Researcher: The target is a DUF5067 domain-containing protein from an unclassified Nosocomiicoccus.

Target sequence: MKKVYFTIALPVLFLLTGCSNEPVEHSQNSDVSEMRSSVAREEVTDGKQYLENKTAYLRDVNVTILESEVIPMGTYEYQENAQLVITYEVKNKTNEDINPLYGYMIAFDAFQEEENALKRLDVGPTPYMNKYDWALETQLDIIKKDGSLKNIIAYDLRDTETPVTLIASDDVSGDYLGEIIIHVK

Starting minibinder: MKTKEEKLEELKEKRKAYRHVRMAKILIFNLLFEMLDEPKAQGDEPTYKEIREEYDKIKEEFRKVEEKFKK

In silico complex, binder last:
Amino acid sequence: MKKVYFTIALPVLFLLTGCSNEPVEHSQNSDVSEMRSSVAREEVTDGKQYLENKTAYLRDVNVTILESEVIPMGTYEYQENAQLVITYEVKNKTNEDINPLYGYMIAFDAFQEEENALKRLDVGPTPYMNKYDWALETQLDIIKKDGSLKNIIAYDLRDTETPVTLIASDDVSGDYLGEIIIHVK
Amino acid sequence: MKTKEEKLEELKEKRKAYRHVRMAKILIFNLLFEMLDEPKAQGDEPTYKEIREEYDKIKEEFRKVEEKFKK
């Protein structure tokens, strides 16, 4: 079943408000040097956010990276990029309305390294394939406090040979917590 | 003049705004795939072409918005 349910259209309109005129001063390059550091050695500090065993333990959420899959060009209709699909699980630790997609984005971002730069990957659409209908239908479900939901995110790959670096960031300060390397070939 | 705490709060809000822009891109394009699929499956060429033109415009506008956030 490839149909998208109409219930997701309304949140999209509200998500565009107020964002287009605020460029982010966090350049990808200023964060790159911190990305090479391992944060796992500091995992026992009480109250501190950290990355361990593919789980980012943050203030508001825990986000676990479960699986990955490369979607080559030509796999589905309307596809414009080869993509990396990440399957994750988000635990909501708050009383706030957090859905899986937003919770994942609190914790992780994706990059591919080039000769002189670490390039942030663009997010792409959910691959238009029957196997991801479950994700499409549930992406905006509200996670109850202390509950967990799985979903996916797709990144548009810049190339299909360079490993993808998923970087975990502190949800209070934005500071680098560590990285997960995902091979795409 | 801004204090350290005020600067930290501004950065937090900018990160939140960026997350919303990226979420919106995903959700809007997911919807557009479904909108393209319906007339195509029914052989409604004029409607498919009209929606395809809007899809291309929306894609270009997101490219422009995302460029602002990359800086």

Modeller: Every structure and binding outcome here is a computed prediction rather than a measurement.

Researcher: What does R22Y+M23E+N30S do to the binder?

Modeller: Predicted binding is greatly reduced, and no reliable pose emerges. In the starting design, Arg22 forms a salt bridge with the target's Asp109, Met23 lies against its Leu101, Tyr102 and Met105, and Asn30 hydrogen-bonds to its Thr126. Putting a charge on the greasy patch under position 23 could be costly, but the three substitutions cannot be judged separately.

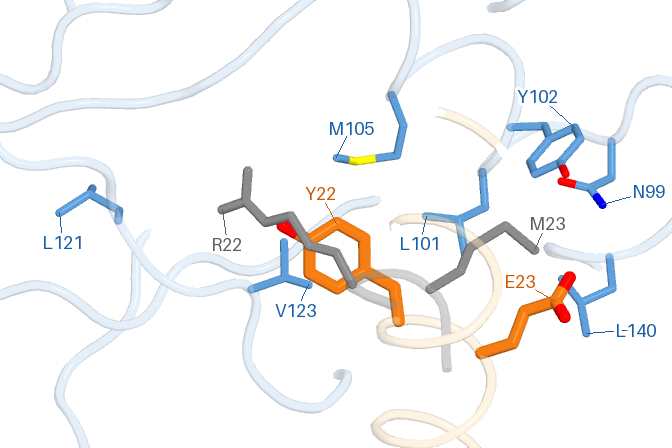
R22Y and M23E, with old side chains in gray, new ones in orange, and target residues including Leu101, Tyr102 and Met105 in blue. Here and below, any dashes link polar atoms that lie close in one sampled model; the discussion ignores those that don't recur across predictions.

Researcher: What about L11R, in the first helix?

Modeller: It is predicted to improve binding. Leu11 has no lasting contact with the target, whereas arginine hydrogen-bonds to the backbone of Ser173 in a target loop, and the pose shifts. A long, flexible hydrogen-bond donor probably suits that loop. This design becomes the parent sequence.

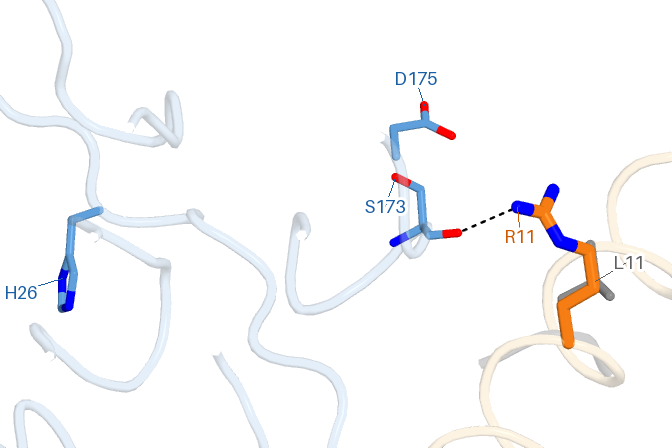
L11R beside the target's His26, Ser173 and Asp175.

Researcher: And K71L, at the C-terminus?

Modeller: That design is a much poorer predicted binder. Lys71 sits near the like-charged Arg120 of the target, and leucine makes no persistent contact. The binder moves, gaining some interactions while its Asp37 loses touch with the target's Tyr78. Removing a repulsion would normally help, so the local contacts do not explain this.

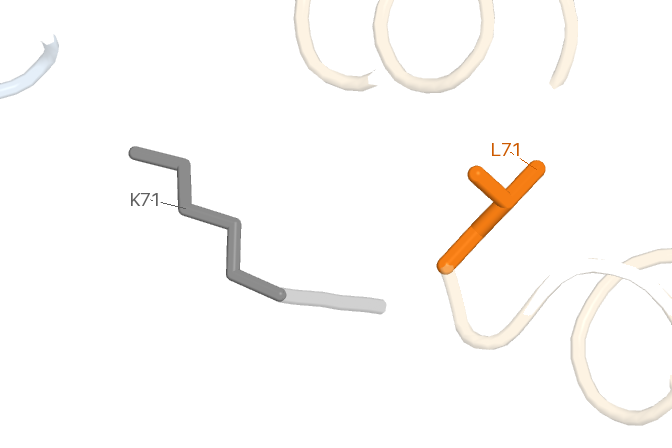
K71L, with the old binder overlaid on the new pose and no target residue close enough to draw.

Researcher: How does R11F compare with the parent sequence?

Modeller: It is expected to reduce affinity sharply. Phenylalanine rests against the target's Ser173 and Gly174, but its ring cannot make arginine's hydrogen bond to the backbone. Since arginine outperforms both leucine and phenylalanine, I infer that this position benefits from a polar donor more than from hydrophobic bulk.

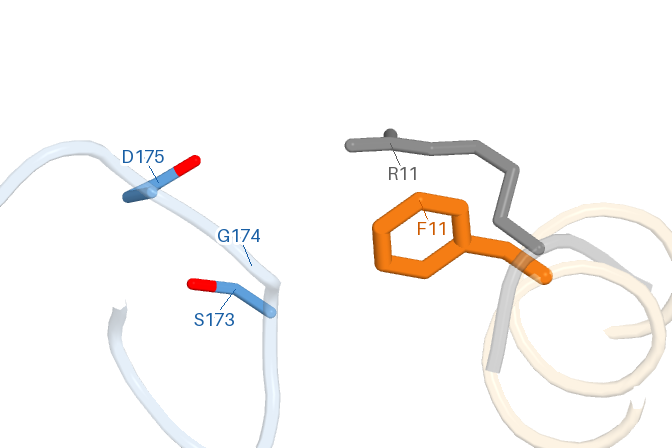
R11F with the target's Ser173, Gly174 and Asp175.

Researcher: What happens with N30Y+E34D+K71Q?

Modeller: The combination is predicted to impair binding severely, leaving no dependable pose. In the parent sequence, Asn30 hydrogen-bonds to the target's Thr126 and Gln139, Glu34 only grazes its Tyr128, and Lys71 is near its Arg120. A tyrosine may be too large for the small polar site at position 30, though either of the other substitutions could contribute.

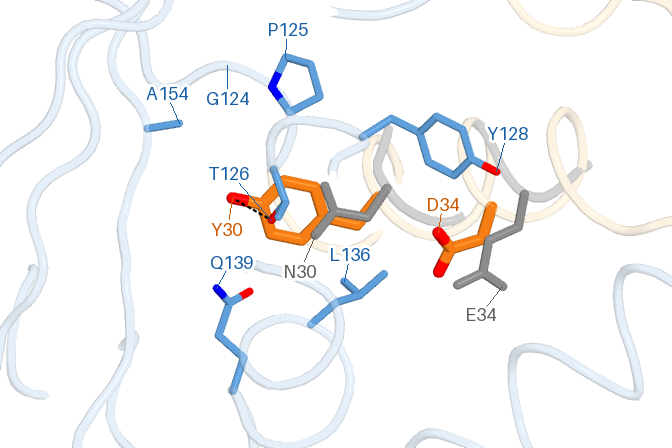
N30Y and E34D among target residues including Thr126, Tyr128, Leu136 and Gln139.

Researcher: What is the effect of I26E?

Modeller: Predicted binding falls steeply, and the binder has no convincing placement. Ile26, in the middle of the first helix, nestles against the target's Leu101, Val123 and Ile153. All are hydrophobic, so a glutamate would probably give up its surrounding water with nothing to compensate its charge.

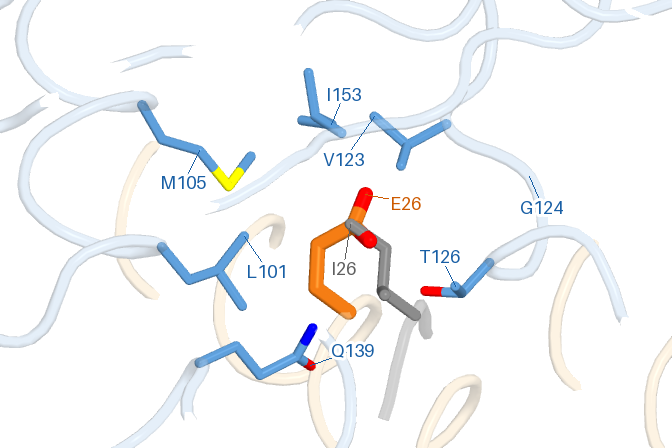
I26E with the target's Leu101, Val123 and Ile153.

Researcher: And R22D, one helical turn earlier?

Modeller: This is a far poorer predicted binder. Aspartate still touches the target's Met105 and Val123, and it forms a salt bridge with the target's Arg120 as the pose shifts. However, Arg22's salt bridge to Asp109 and hydrogen bond to the Leu121 backbone both go. The new pairing apparently cannot make up for placing an acid on a partly hydrophobic surface near the target's Asp109.

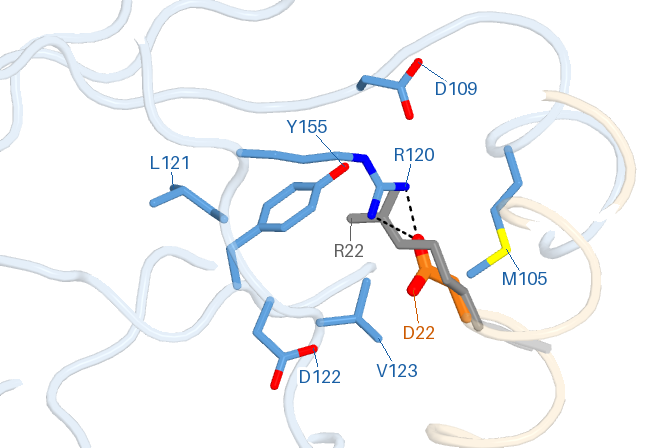
R22D with the target's Met105, Asp109, Arg120 and Val123.

Researcher: What does K59L do in the second helix?

Modeller: It is expected to reduce affinity substantially. Lys59 lies against the target's Glu80 and forms a salt bridge with it, while leucine keeps no regular contact. The pose changes, and the binder's Phe33 and Asp37 lose interactions with the target's Tyr78. A positive charge near Glu80 may help hold this end of the binder in place.

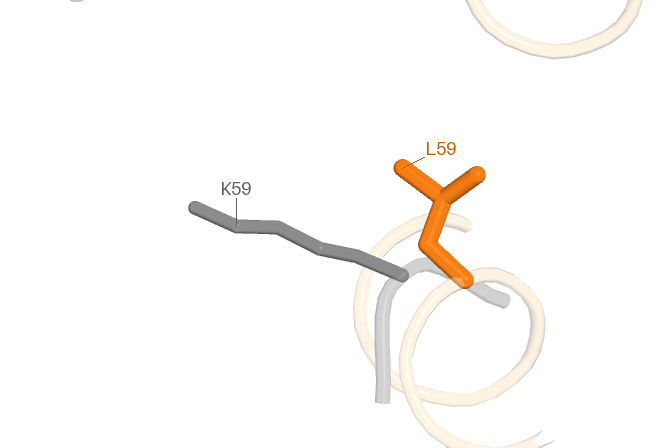
K59L, with the old binder superposed on the new pose and no target residue near enough to show.

Researcher: How does D37V fare?

Modeller: Predicted binding is reduced. Asp37, late in the first helix, hydrogen-bonds to the target's Tyr78 and Tyr128. Valine still touches Tyr128 but cannot accept a hydrogen bond, and in the shifted pose the binder's Leu36 also leaves Tyr78. These tyrosines seem to favor a partner for their hydroxyl groups.

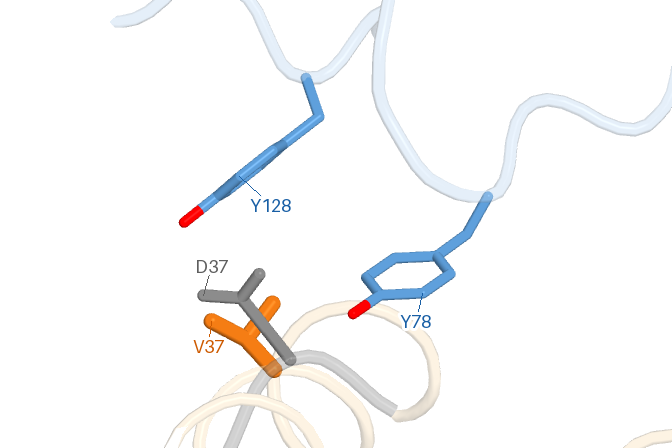
D37V with the target's Tyr78 and Tyr128.

Researcher: And R52Y, in the second helix?

Modeller: It is predicted to impair binding. Arg52's salt bridge with the target's Glu80 becomes a hydrogen bond from tyrosine, and the binder shifts, bringing its Asp37 near the target's like-charged Glu77. A neutral donor is probably a poorer match than a cation for this acidic loop.

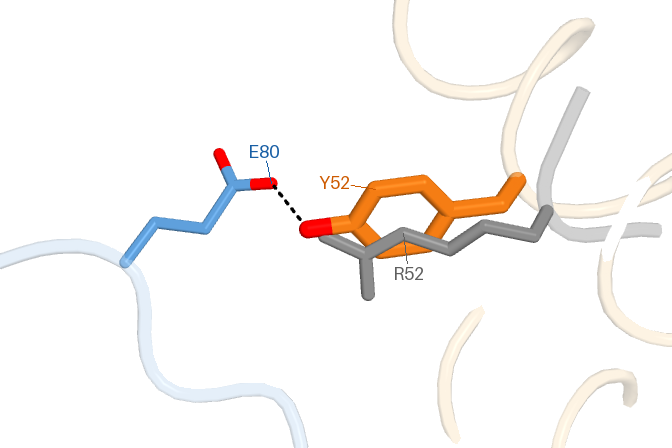
R52Y beside the target's Glu80.

Researcher: What about K2L, near the N-terminus?

Modeller: That gives a better predicted binder. Neither lysine nor leucine is in sustained contact with the target, so there is no direct explanation. The pose adjusts, with the binder's Phe29 settling on the target's Pro125 and its Lys25 losing a hydrogen bond to the Val123 backbone. Those changes also appear with K71L and K59L, so they are unlikely to be the reason. Leu2 joins Arg11 in the parent sequence.

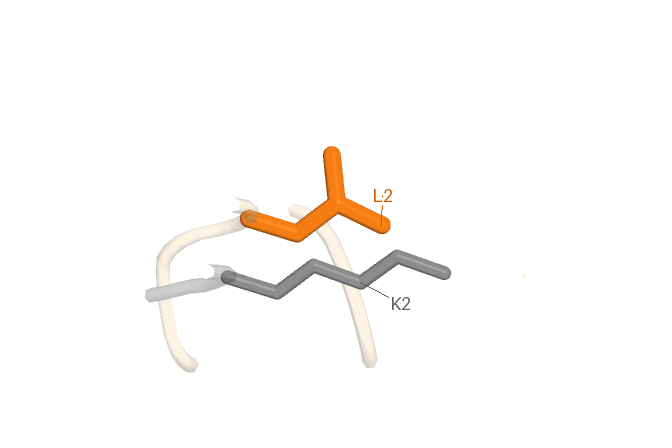
K2L, with the old binder laid over the new pose and no target residue within drawing range.

Researcher: What comes of E66L, late in the second helix?

Modeller: Predicted binding is much reduced. Glu66 sits near the target's Asp122, and leucine removes that repulsion without forming a contact of its own. As the binder moves, its Asp37 loses the hydrogen bond to the target's Tyr78, and its Lys40 loses the salt bridge to Glu77. Those losses may matter, but why this substitution causes them is unclear.

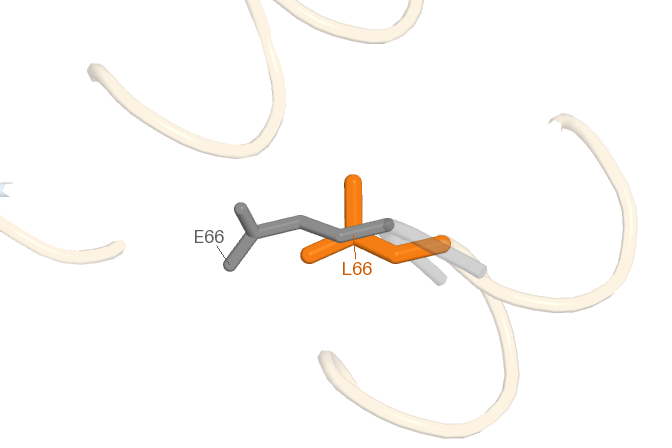
E66L, with no target residue close enough to be drawn.

Researcher: How about R22I+E50K+K70Y?

Modeller: Together they are expected to enhance affinity. Ile22 keeps arginine's contacts with the target's Met105 and Val123, giving up the Asp109 salt bridge but also escaping the repulsion from Arg120. Tyr70 lies against that same Arg120, where Lys70 has no stable contact in the parent sequence. Position 50 stays off the interface. The pose also shifts, bringing the binder's Leu8 onto the target's Val172 and Ser173. Added packing is a plausible reason, though no single substitution can take the credit. All three enter the parent sequence.

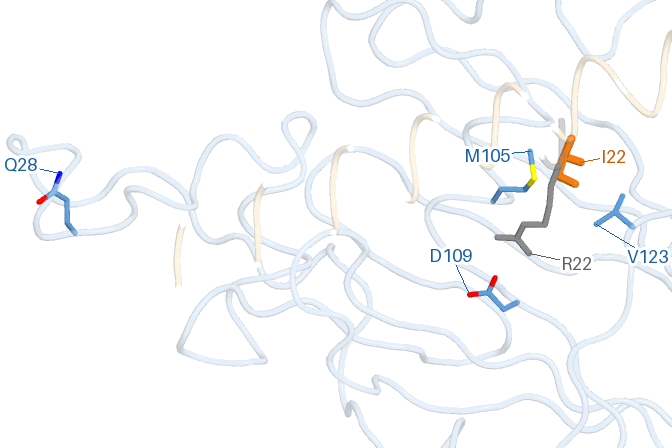
R22I with the target's Met105, Asp109 and Val123.

Researcher: What does I22E do from there?

Modeller: It is a poorer predicted binder. Glutamate touches the same target residues, Met105 and Val123, but the pose changes and the binder's Arg15 loses its salt bridge to the target's Asp109 and its hydrogen bond to the Met105 backbone. Alongside R22D, this suggests that the site tolerates a negative charge badly.

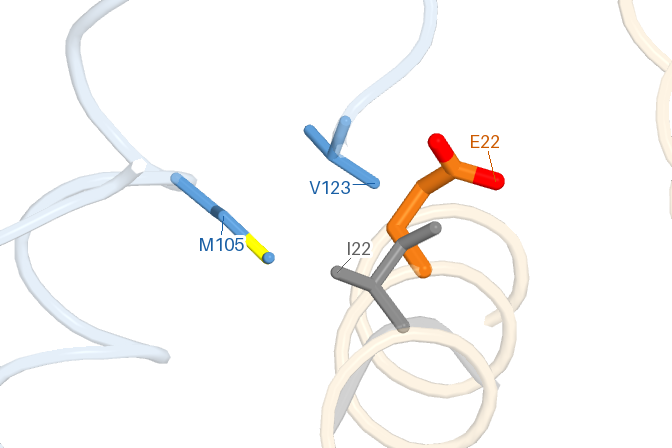
I22E against the target's Met105 and Val123.

Researcher: And K59R?

Modeller: Predicted binding is essentially unchanged. Arginine rests against the target's Glu80, though without lysine's salt bridge. Given the result with leucine, a long, positively charged side chain may matter more here than the exact pairing. The parent sequence keeps Lys59.

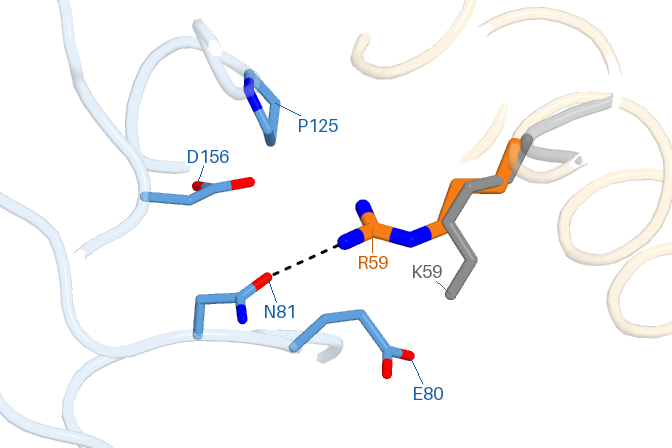
K59R, with the old binder overlaid on the new pose, near the target's Glu80, Asn81, Pro125 and Asp156.

Researcher: What about Y55F, a turn away?

Modeller: It leaves predicted binding about the same. Tyr55 touches the target's Glu80 and hydrogen-bonds to it, while phenylalanine, lacking the hydroxyl, loses both interactions. Elsewhere the binder's Phe33 gains contact with the target's Tyr76. The hydrogen bond looks dispensable, perhaps because Arg52 and Lys59 already engage Glu80. Tyr55 stays.

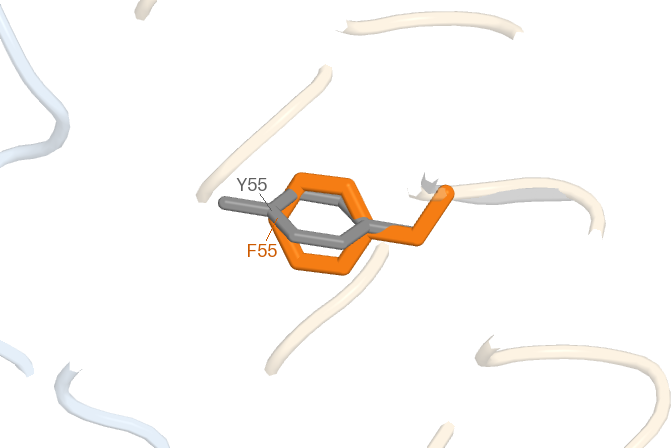
Y55F, with the old binder superposed on the new pose and no target residue close enough to show.

Researcher: Which design is best overall?

Modeller: The one carrying K2L+L11R+R22I+E50K+K70Y. It is a far better predicted binder than the starting design, with a confidently modelled interface.

Its sequence is: MLTKEEKLEERKEKRKAYRHVIMAKILIFNLLFEMLDEPKAQGDEPTYKKIREEYDKIKEEFRKVEEKFYK

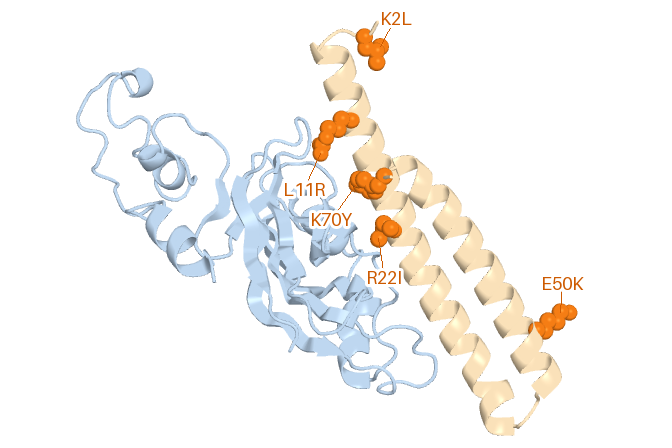
The final complex, with the target in pale blue, the binder in pale orange, and side chains that differ from the start as orange spheres.

Researcher: So what does this target want from a binder?

Modeller: The predictions favor a long helix with a hydrophobic middle and polar contacts at either end. In the middle, the binder's Ile22, Met23 and Ile26 cover the target's Leu101, Tyr102, Met105 and Val123. Acids fare badly at positions 22 and 26. Further along, Asn30 hydrogen-bonds to the target's Thr126 backbone and Phe33 meets its Tyr78, Pro125 and Tyr128, although neither position is changed on its own.

Near the start of that helix, the predictions prefer arginine at position 11, donating hydrogen bonds to the target's backbone around Asp171 to Ser173, while Arg15 and Arg19 pair with nearby target aspartates. At the far end, they favor a hydrogen-bond acceptor at position 37 for the target's Tyr78 and Tyr128. Hydrophobic replacements at 11 and 37 are best avoided.

On the second helix, they favor positive charges at positions 52 and 59 facing the target's Glu80, with either lysine or arginine at 59, while the Tyr55 hydroxyl appears optional. Tyr70 against the target's Arg120 belongs to a favored combination. Removing an apparent charge clash is no guarantee of a gain, however, since leucine in place of the binder's Glu66 or Lys71 greatly reduces predicted binding.